# Changes to a minibinder against a putative acetyltransferase

The target is a putative bacterial acetyltransferase.

Target sequence: MLTFRDATVADAPALYEAERATAGITGHLVSEPDELSLASFVDRINELSDGRGKYLVAEKSGILVGHASLCPMLLRNTAHVVKLDICVHPGHTSQGHGRAILSALVEWARGRPGPLKIELLVRSVNEHAIALYRSAGFAEEGRLRKRVRLADGSFCDDLCMALFVDHRS

Starting binder: SREEVAARVVERLVRERYGDSPAARRLARRGAEVMAKVGVDEEYPTDEELEEAFGPRLRAMAQRYEISPR

In silico complex, binder last:
């Protein structure tokens, strides 16, 4: 059974290594492995630890299988927008973990008054992620053409997708 | 204090590299708040050492907030 908890600074090395591995293999992340830094993961975890956003990890049988975050935009007039990032760790993909993680974050957003819109970018070639987001109610709002150069030298687009948060209170 | 020096360095770096728009000013404040807890060196690090340590971290934060360099 998949369980969720808040990320802590102690998780940073494992999250950093998982994203480096993902960046080097799939092309689903924009950053190259050498553009990531451990200190920036610590900063991000600390930044979200006071509840203005959410940074969670997913575990199965005590093993980290994914992590994700919702981070509000910086300006006060855009702070109702939270940006979604999800990483299912290498070796744990295609087992429904992305859906479970996404559902946990959407429920968190619904339980708070601040988030009204969840936004994400997804590589146009990532058909499984696009289908997942659509099934969760995300809709495409835009397309950034040739935003990402792939390892083979070709280009793909970034799709801008969003979900409007339906609050119960 | 060292936190105050670190915060000043972050704010200067933001102004130099990202400008002084409303977004850049918010980045400077947020960056100082998050990054000023420099515990790398128990001594009094130089401004240059702080700039070197903060550069990649600031870039990552700016990218996440979609703030473009000058």
């Amino acid at each position: 059974m998949l369980t969720f908890r808040d990320a802590t600074v102690a998780d940073a090395p494992a999250l950093y290594e998982a994203e480096r591995a993902t960046a080097g293999i799939t092309g689903h992340l924009v950053s190259e492995p050498d553009e990531l830094s451990l200190a920036s993961f610590v900063d991000r975890i600390n930044e979200l630890s006071d509840g203005r956003g959410k940074y969670l990890v997913a575990e199965k049988s005590g093993i980290l299988v994914g992590h994700a975050s919702l981070c509000p935009m910086l300006l006060r007039n855009t702070a109702h927008v939270v940006k979604l990032d999800i990483c299912v760790h290498p070796g744990h993909t295609s087992q429904g973990h992305g859906r479970a993680i996404l559902s946990a974050l959407v429920e968190w957003a619904r339980g708070r008054p601040g988030p009204l819109k969840i936004e994400l970018l997804v590589r146009s070639v990532n058909e499984h992620a696009i289908a997942l987001y659509r099934s969760a109610g995300f809709a495409e709002e835009g397309r950034l053409r040739k935003r990402v150069r792939l390892a083979d030298g070709s280009f793909c687009d970034d799709l801008c997708m969003a979900l409007f948060v339906d609050h119960r209170s | 204090s060292r936190e105050e020096v670190a915060a000043r360095v972050v704010e200067r770096l933001v102004r130099e590299r990202y400008g002084d728009s409303p977004a850049a000013r918010r980045l400077a404040r947020r960056g100082a708040e998050v990054m000023a807890k420099v515990g790398v060196d128990e001594e009094y690090p130089t401004d240059e050492e702080l700039e070197e340590a903060f550069g990649p971290r600031l870039r990552a934060m700016a990218q996440r907030y979609e703030i473009s360099p000058r």

Every structure and outcome here is a computed prediction, not a laboratory measurement.

## Trial 1: Glu66Gln

Glu66, in the binder's tail loop, forms a salt bridge with target Lys83. With glutamine there, computed binding goes down. Gln66 only grazes the lysine, suggesting that the charge matters. The starting binder remains the template, the best design so far, on which each change is made.

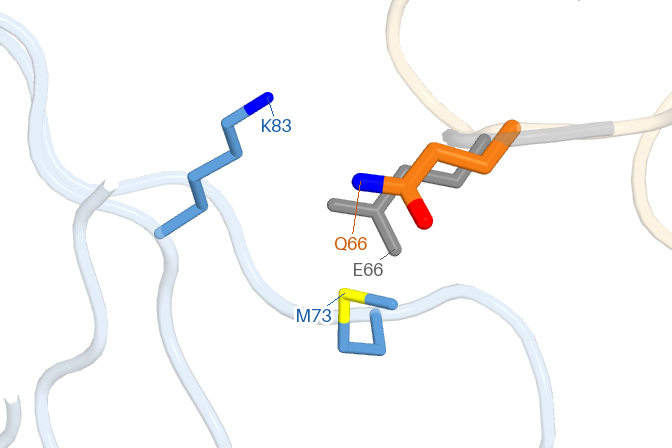
Glu66Gln near target Met73 and Lys83, with the old side chain gray, the new one orange and target residues blue. The close-ups each come from a single predicted structure, whose polar contacts are dashed; a bond that most other predictions lack is treated as absent in the text.

## Trial 2: Val38Ser

Val38, in binder helix 2, has no stable target contact. Serine is predicted to be helpful and joins the template. It hydrogen-bonds to target Asp43, so a small hydroxyl probably suits this polar patch better than a hydrophobic branch.

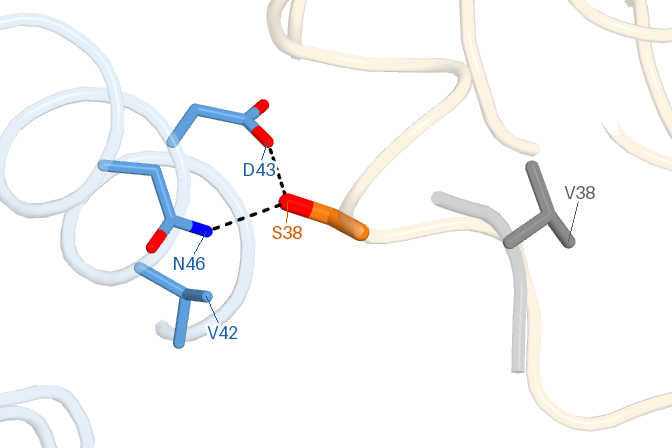
Val38Ser near target Val42, Asp43 and Asn46, with the old binder overlaid on the new pose.

## Trial 3: Arg70Leu

Arg70 ends the binder's tail and makes no lasting target contact. Leucine is predicted to be harmless but no better, and the template stays. It finds no partner either.

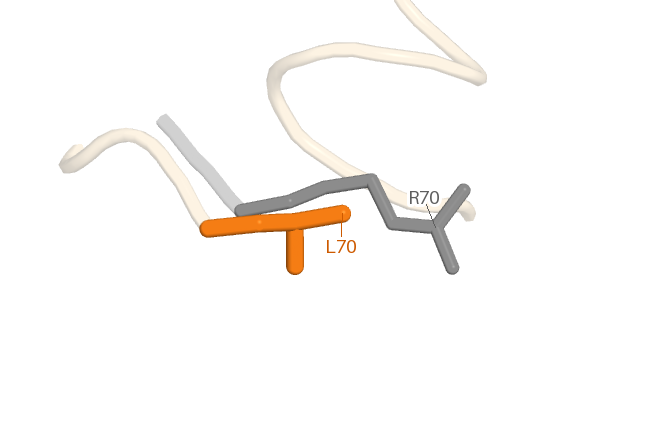
Arg70Leu, with no target residue near enough to draw.

## Trial 4: Arg57Met

Arg57, in binder helix 3, rests against target Ala39 and forms a salt bridge with target Asp43. The methionine variant scores far below the template. It cannot be placed reliably on the target, probably because methionine offers length without charge.

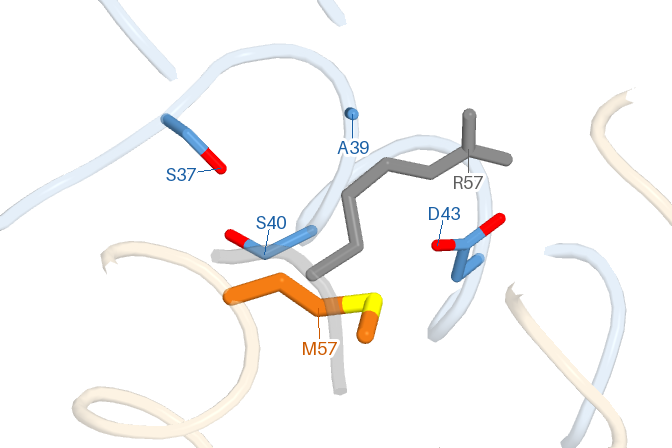
Arg57Met near target Ala39, Ser40 and Asp43.

## Trial 5: Arg26Ala, Glu33Asp and Met35Phe

In binder helix 2, Arg26 touches target Leu74 and Leu75, hydrogen-bonds to the former's backbone and lies near target Arg76. Binder Glu33 has no stable contact, and Met35 grazes target Asp43. Computed binding goes up, and all three changes enter the template.

Ala26 still touches target Leu74, Asp33 stays free, and Phe35 lies against target Asp43. Binder Tyr65 gains a hydrogen bond to target Arg52, while binder Arg30 loses one to the backbone of target Glu47. Less charge repulsion or fuller packing could explain the gain, but no single change can be credited.

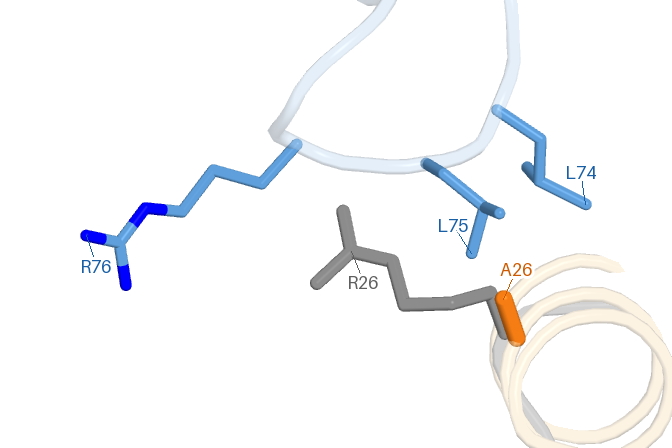
Arg26Ala near target Leu74, Leu75 and Arg76.

## Trial 6: Arg70Leu

In the updated template, the terminal Arg70 still lacks a steady partner. The leucine variant scores about level and is not kept. Leu70 also stays unengaged, so this position seems to lie outside the interface.

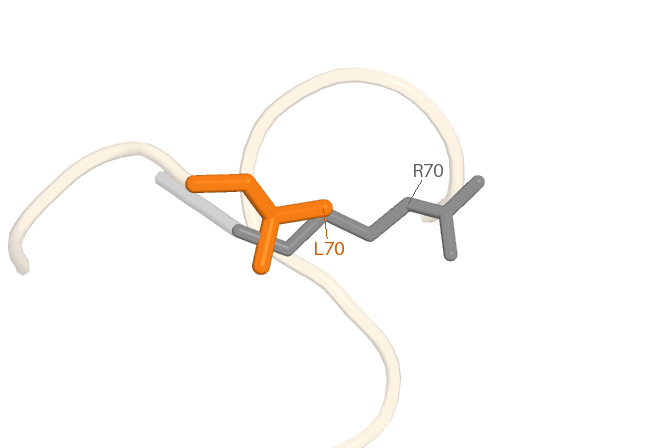
Arg70Leu, with no target residue within drawing range.

## Trial 7: Tyr65Gln

Tyr65, in binder helix 3, nestles against target Glu47, Cys71, Met73 and Leu74 and hydrogen-bonds to target Glu47 and Arg52. The glutamine variant is predicted to bind more weakly.

Gln65 touches target Met73 and Leu74 and hydrogen-bonds to the backbone of target Pro72 and Leu74. Binder Arg30 leaves target Arg52, gaining a backbone hydrogen bond to target Glu47 and a salt bridge with target Asp50. These new links apparently cannot replace the tyrosine's ring and hydroxyl.

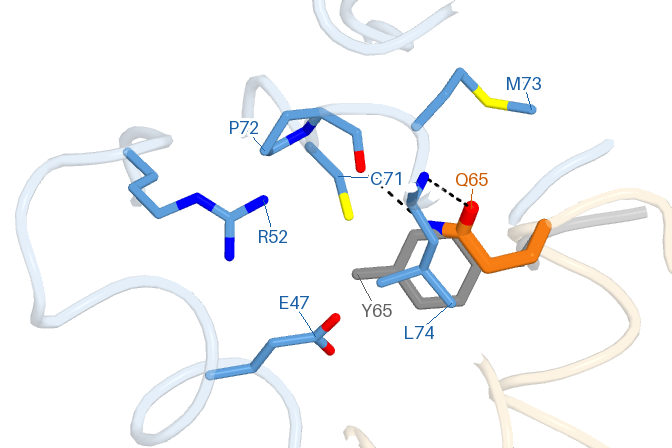
Tyr65Gln near target Glu47, Arg52 and Cys71 through Leu74.

## Trial 8: Arg57Asn

Asparagine replaces binder Arg57, the partner of target Ala39 and Asp43. Computed binding drops sharply. No dependable arrangement of the complex emerges, plausibly because a short, neutral amide cannot reproduce the salt bridge.

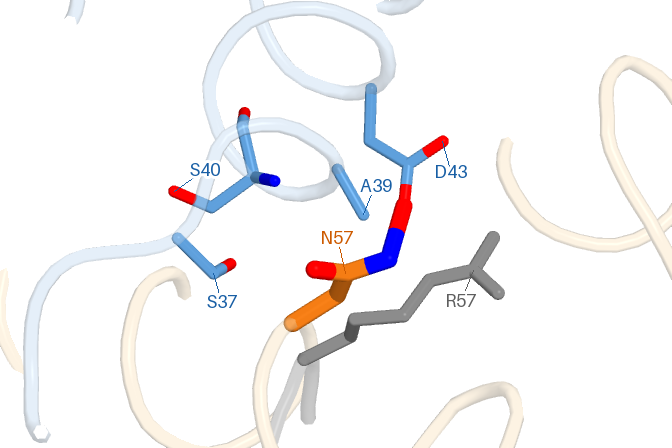
Arg57Asn near target Ala39, Ser40 and Asp43.

## Trial 9: Glu66Lys

This change reverses the charge of binder Glu66, which pairs with target Lys83. It is predicted to be harmful. Two positive charges now sit together, and binder Tyr65 loses its hydrogen bond to target Arg52. As with glutamine, the missing salt bridge is a likely cause.

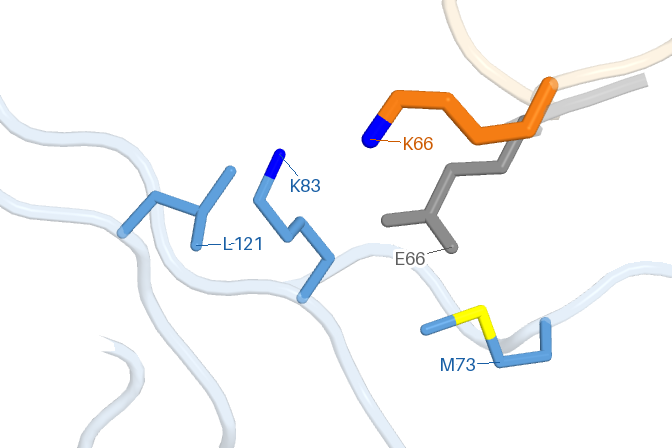
Glu66Lys near target Met73, Lys83 and Leu121.

## Trial 10: Tyr65Arg

Arginine replaces binder Tyr65, which contacts target Glu47, Arg52, Cys71, Met73 and Leu74. The result scores far below the template.

Arg65 forms a salt bridge with target Glu47, touches target Cys71, Met73 and Leu74, and hydrogen-bonds to the backbone of target Pro72. Binder Arg30 loses contact with target Arg52. The contacts alone do not explain so large a drop, though a charge may sit poorly in this partly hydrophobic site.

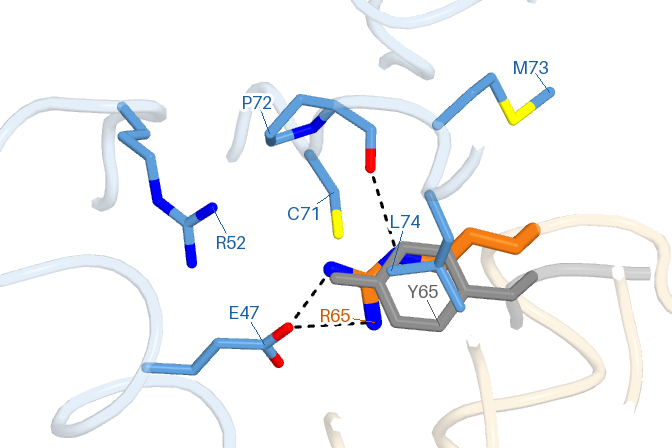
Tyr65Arg near target Glu47, Arg52 and Cys71 through Leu74.

## Trial 11: Arg57Gly

Glycine removes the binder side chain that reaches target Ala39 and Asp43. Predicted binding is much weaker. Gly57 hardly meets the aspartate, again implicating the lost salt bridge, and it may also loosen helix 3.

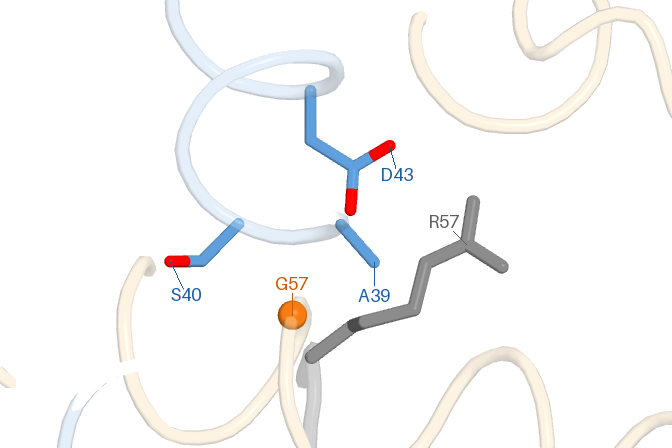
Arg57Gly near target Ala39, Ser40 and Asp43.

## Trial 12: Arg64Glu

Arg64, in binder helix 3, lies against target Arg44 despite their like charges. Glutamate is predicted to be very harmful, leaving the binder's placement uncertain. Nearby acidic groups may repel it, including target Glu47, which pairs with Arg64 in the starting design.

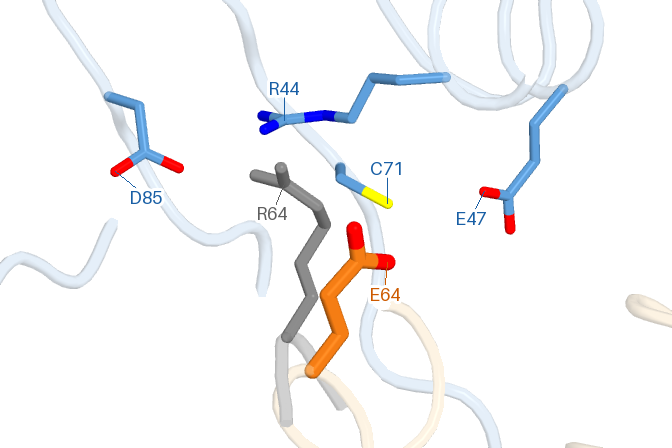
Arg64Glu overlaid on the earlier design's pose, near target Arg44, Glu47 and Asp85.

## Trial 13: Ala23Ser, Ala26Phe and Tyr65His

In binder helix 2, Ala23 brushes target Leu74 and Leu75, and Ala26 touches target Leu74. Binder Tyr65 links target Glu47 and Arg52 with the Cys71–Leu74 stretch. Computed binding goes down steeply, and no reliable complex is predicted. Losing tyrosine is a plausible cause, but the changes cannot be separated.

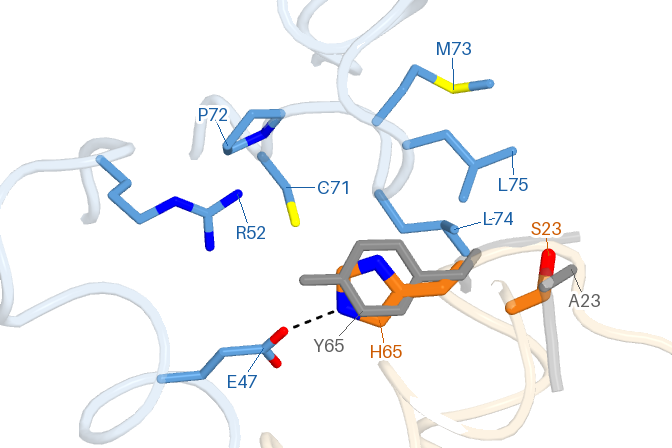
Tyr65His and Ala23Ser near target Glu47, Arg52 and Cys71 through Leu75.

## Trial 14: Ala26Asp, Tyr65His and Glu66Trp

Binder Ala26 and Tyr65 both touch target Leu74, with the tyrosine also bonding to target Glu47 and Arg52, while binder Glu66 pairs with target Lys83. This combination scores far below the template and has no trustworthy placement. Losing the tyrosine, losing the salt bridge and putting a charge beside leucine could each contribute.

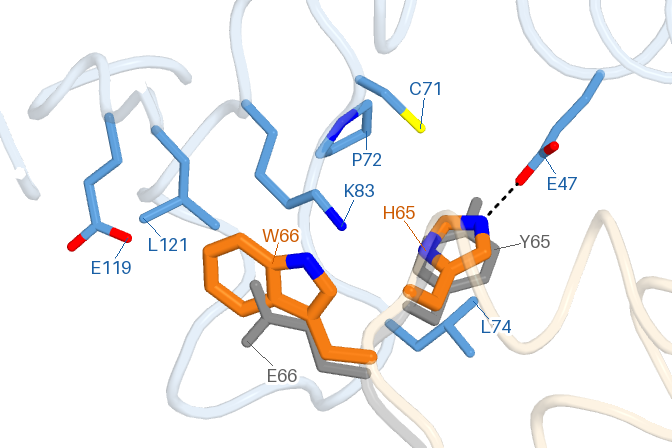
Tyr65His and Glu66Trp near target Glu47, Leu74 and Lys83.

## Trial 15: Gly31Ala

Gly31, in binder helix 2, has no stable target contact. The alanine variant is predicted to bind more tightly and becomes the template. Ala31 makes no steady contact either, but binder Lys37 and Ser38 gain hydrogen bonds to target Ser49 and Asn46, respectively. Alanine favors helices and may steady this one against the target.

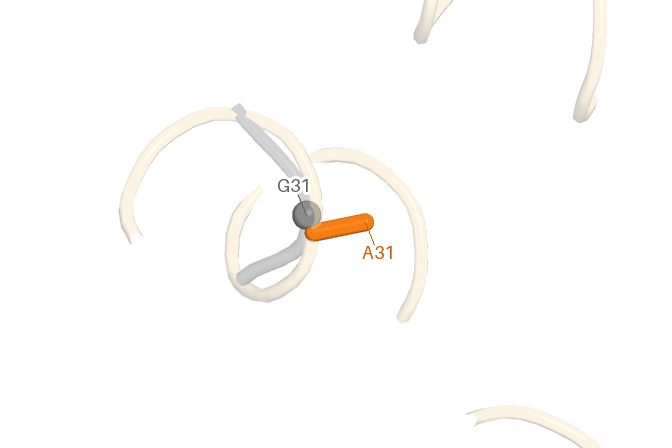
Gly31Ala, with no target residue close enough to show.

## Trial 16: Lys37Arg, Ser38Glu and Ala60His

In binder helix 2, Lys37 touches target Asn46 and hydrogen-bonds to target Ser49, while Ser38 bonds to target Asp43 and Asn46. Ala60, in binder helix 3, skims target Ser40. Together the changes lower computed binding.

Arg37 touches target Asn46 and bonds to its backbone, His60 rests against target Ser40, and Glu38 has no stable contact. Losing the serine's hydrogen bonds may be responsible, though that change is not isolated.

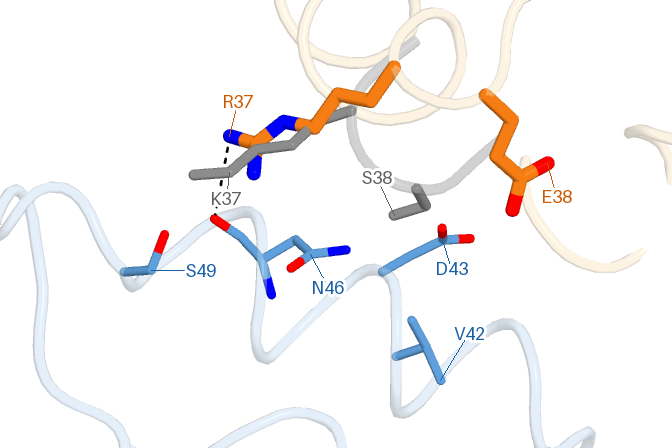
Lys37Arg and Ser38Glu near target Asp43, Asn46 and Ser49.

## Trial 17: Val34Arg, Ala60Asn and Tyr65Trp

Val34, in binder helix 2, lies against target Asp43 and Glu47. Binder Ala60 grazes target Ser40, and Tyr65 contacts target Glu47, Cys71, Met73 and Leu74. The variant is predicted to bind far more weakly.

Arg34 forms a salt bridge with target Glu47, and Asn60 meets target Ser40. Trp65 loses target Cys71 and hydrogen-bonds to the backbone of target Pro72 instead of to Glu47. Binder Lys37 loses its contacts, and Ser38 its bond to target Asp43. The larger side chains may together displace helix 2.

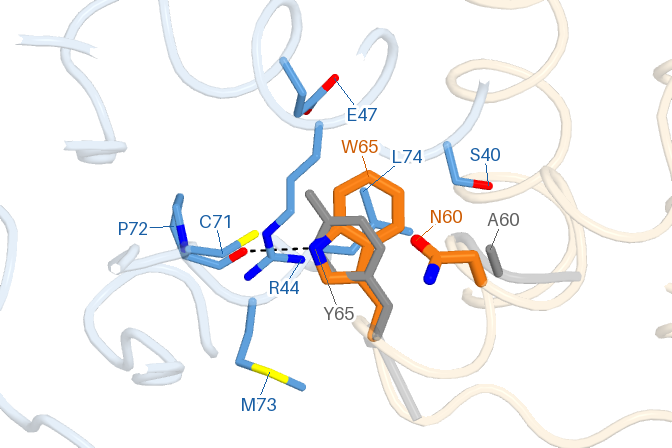
Tyr65Trp and Ala60Asn near target Ser40, Glu47 and Cys71 through Leu74.

## Trial 18: Arg30Gln, Arg64Ile and Glu66Tyr

Arg30, in binder helix 2, forms a salt bridge with target Glu47 and touches target Arg52 and Leu74. Binder Arg64 meets target Arg44, and Glu66 pairs with target Lys83. Computed binding falls greatly, and the binder's position becomes uncertain. Removing three charges at once probably spoils the electrostatic match.

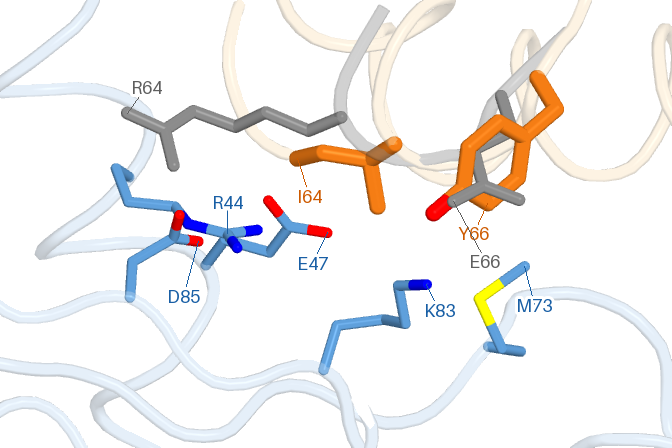
Glu66Tyr and Arg64Ile overlaid on the earlier design's pose, near target Arg44, Glu47 and Lys83.

## The resulting design

The best design comes from trial 15 and carries Arg26Ala, Gly31Ala, Glu33Asp, Met35Phe and Val38Ser. It is predicted to bind far more tightly than the start, with a confidently modelled interface.

Final sequence: SREEVAARVVERLVRERYGDSPAARALARRAADVFAKSGVDEEYPTDEELEEAFGPRLRAMAQRYEISPR

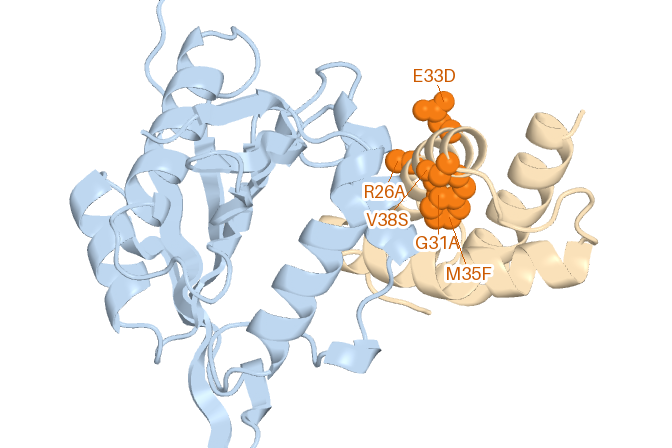
The final complex, with the target pale blue, the binder pale orange and side chains changed from the start as orange spheres.

## What the predictions favor

The clearest preferences are in binder helix 3 and the tail: arginine at 57 for target Asp43, tyrosine at 65 between target Glu47 and the Cys71–Leu74 stretch, and glutamate at 66 for target Lys83. Binder position 64 strongly favors arginine over glutamate.

Binder helix 2 supplies Arg30, Val34 and Lys37 along the target's Asp43–Ser49 face, though none is tested alone. Predictions favor a small hydrogen-bonding serine at 38 and helix-forming alanine at 31. Binder Ala26, Asp33 and Phe35 are supported only as a group, and position 70 appears indifferent.

The predictions argue against neutralizing the salt bridges at binder positions 57 and 66, replacing Tyr65 even when new polar contacts appear, and choosing a charge to suit just one neighboring target residue.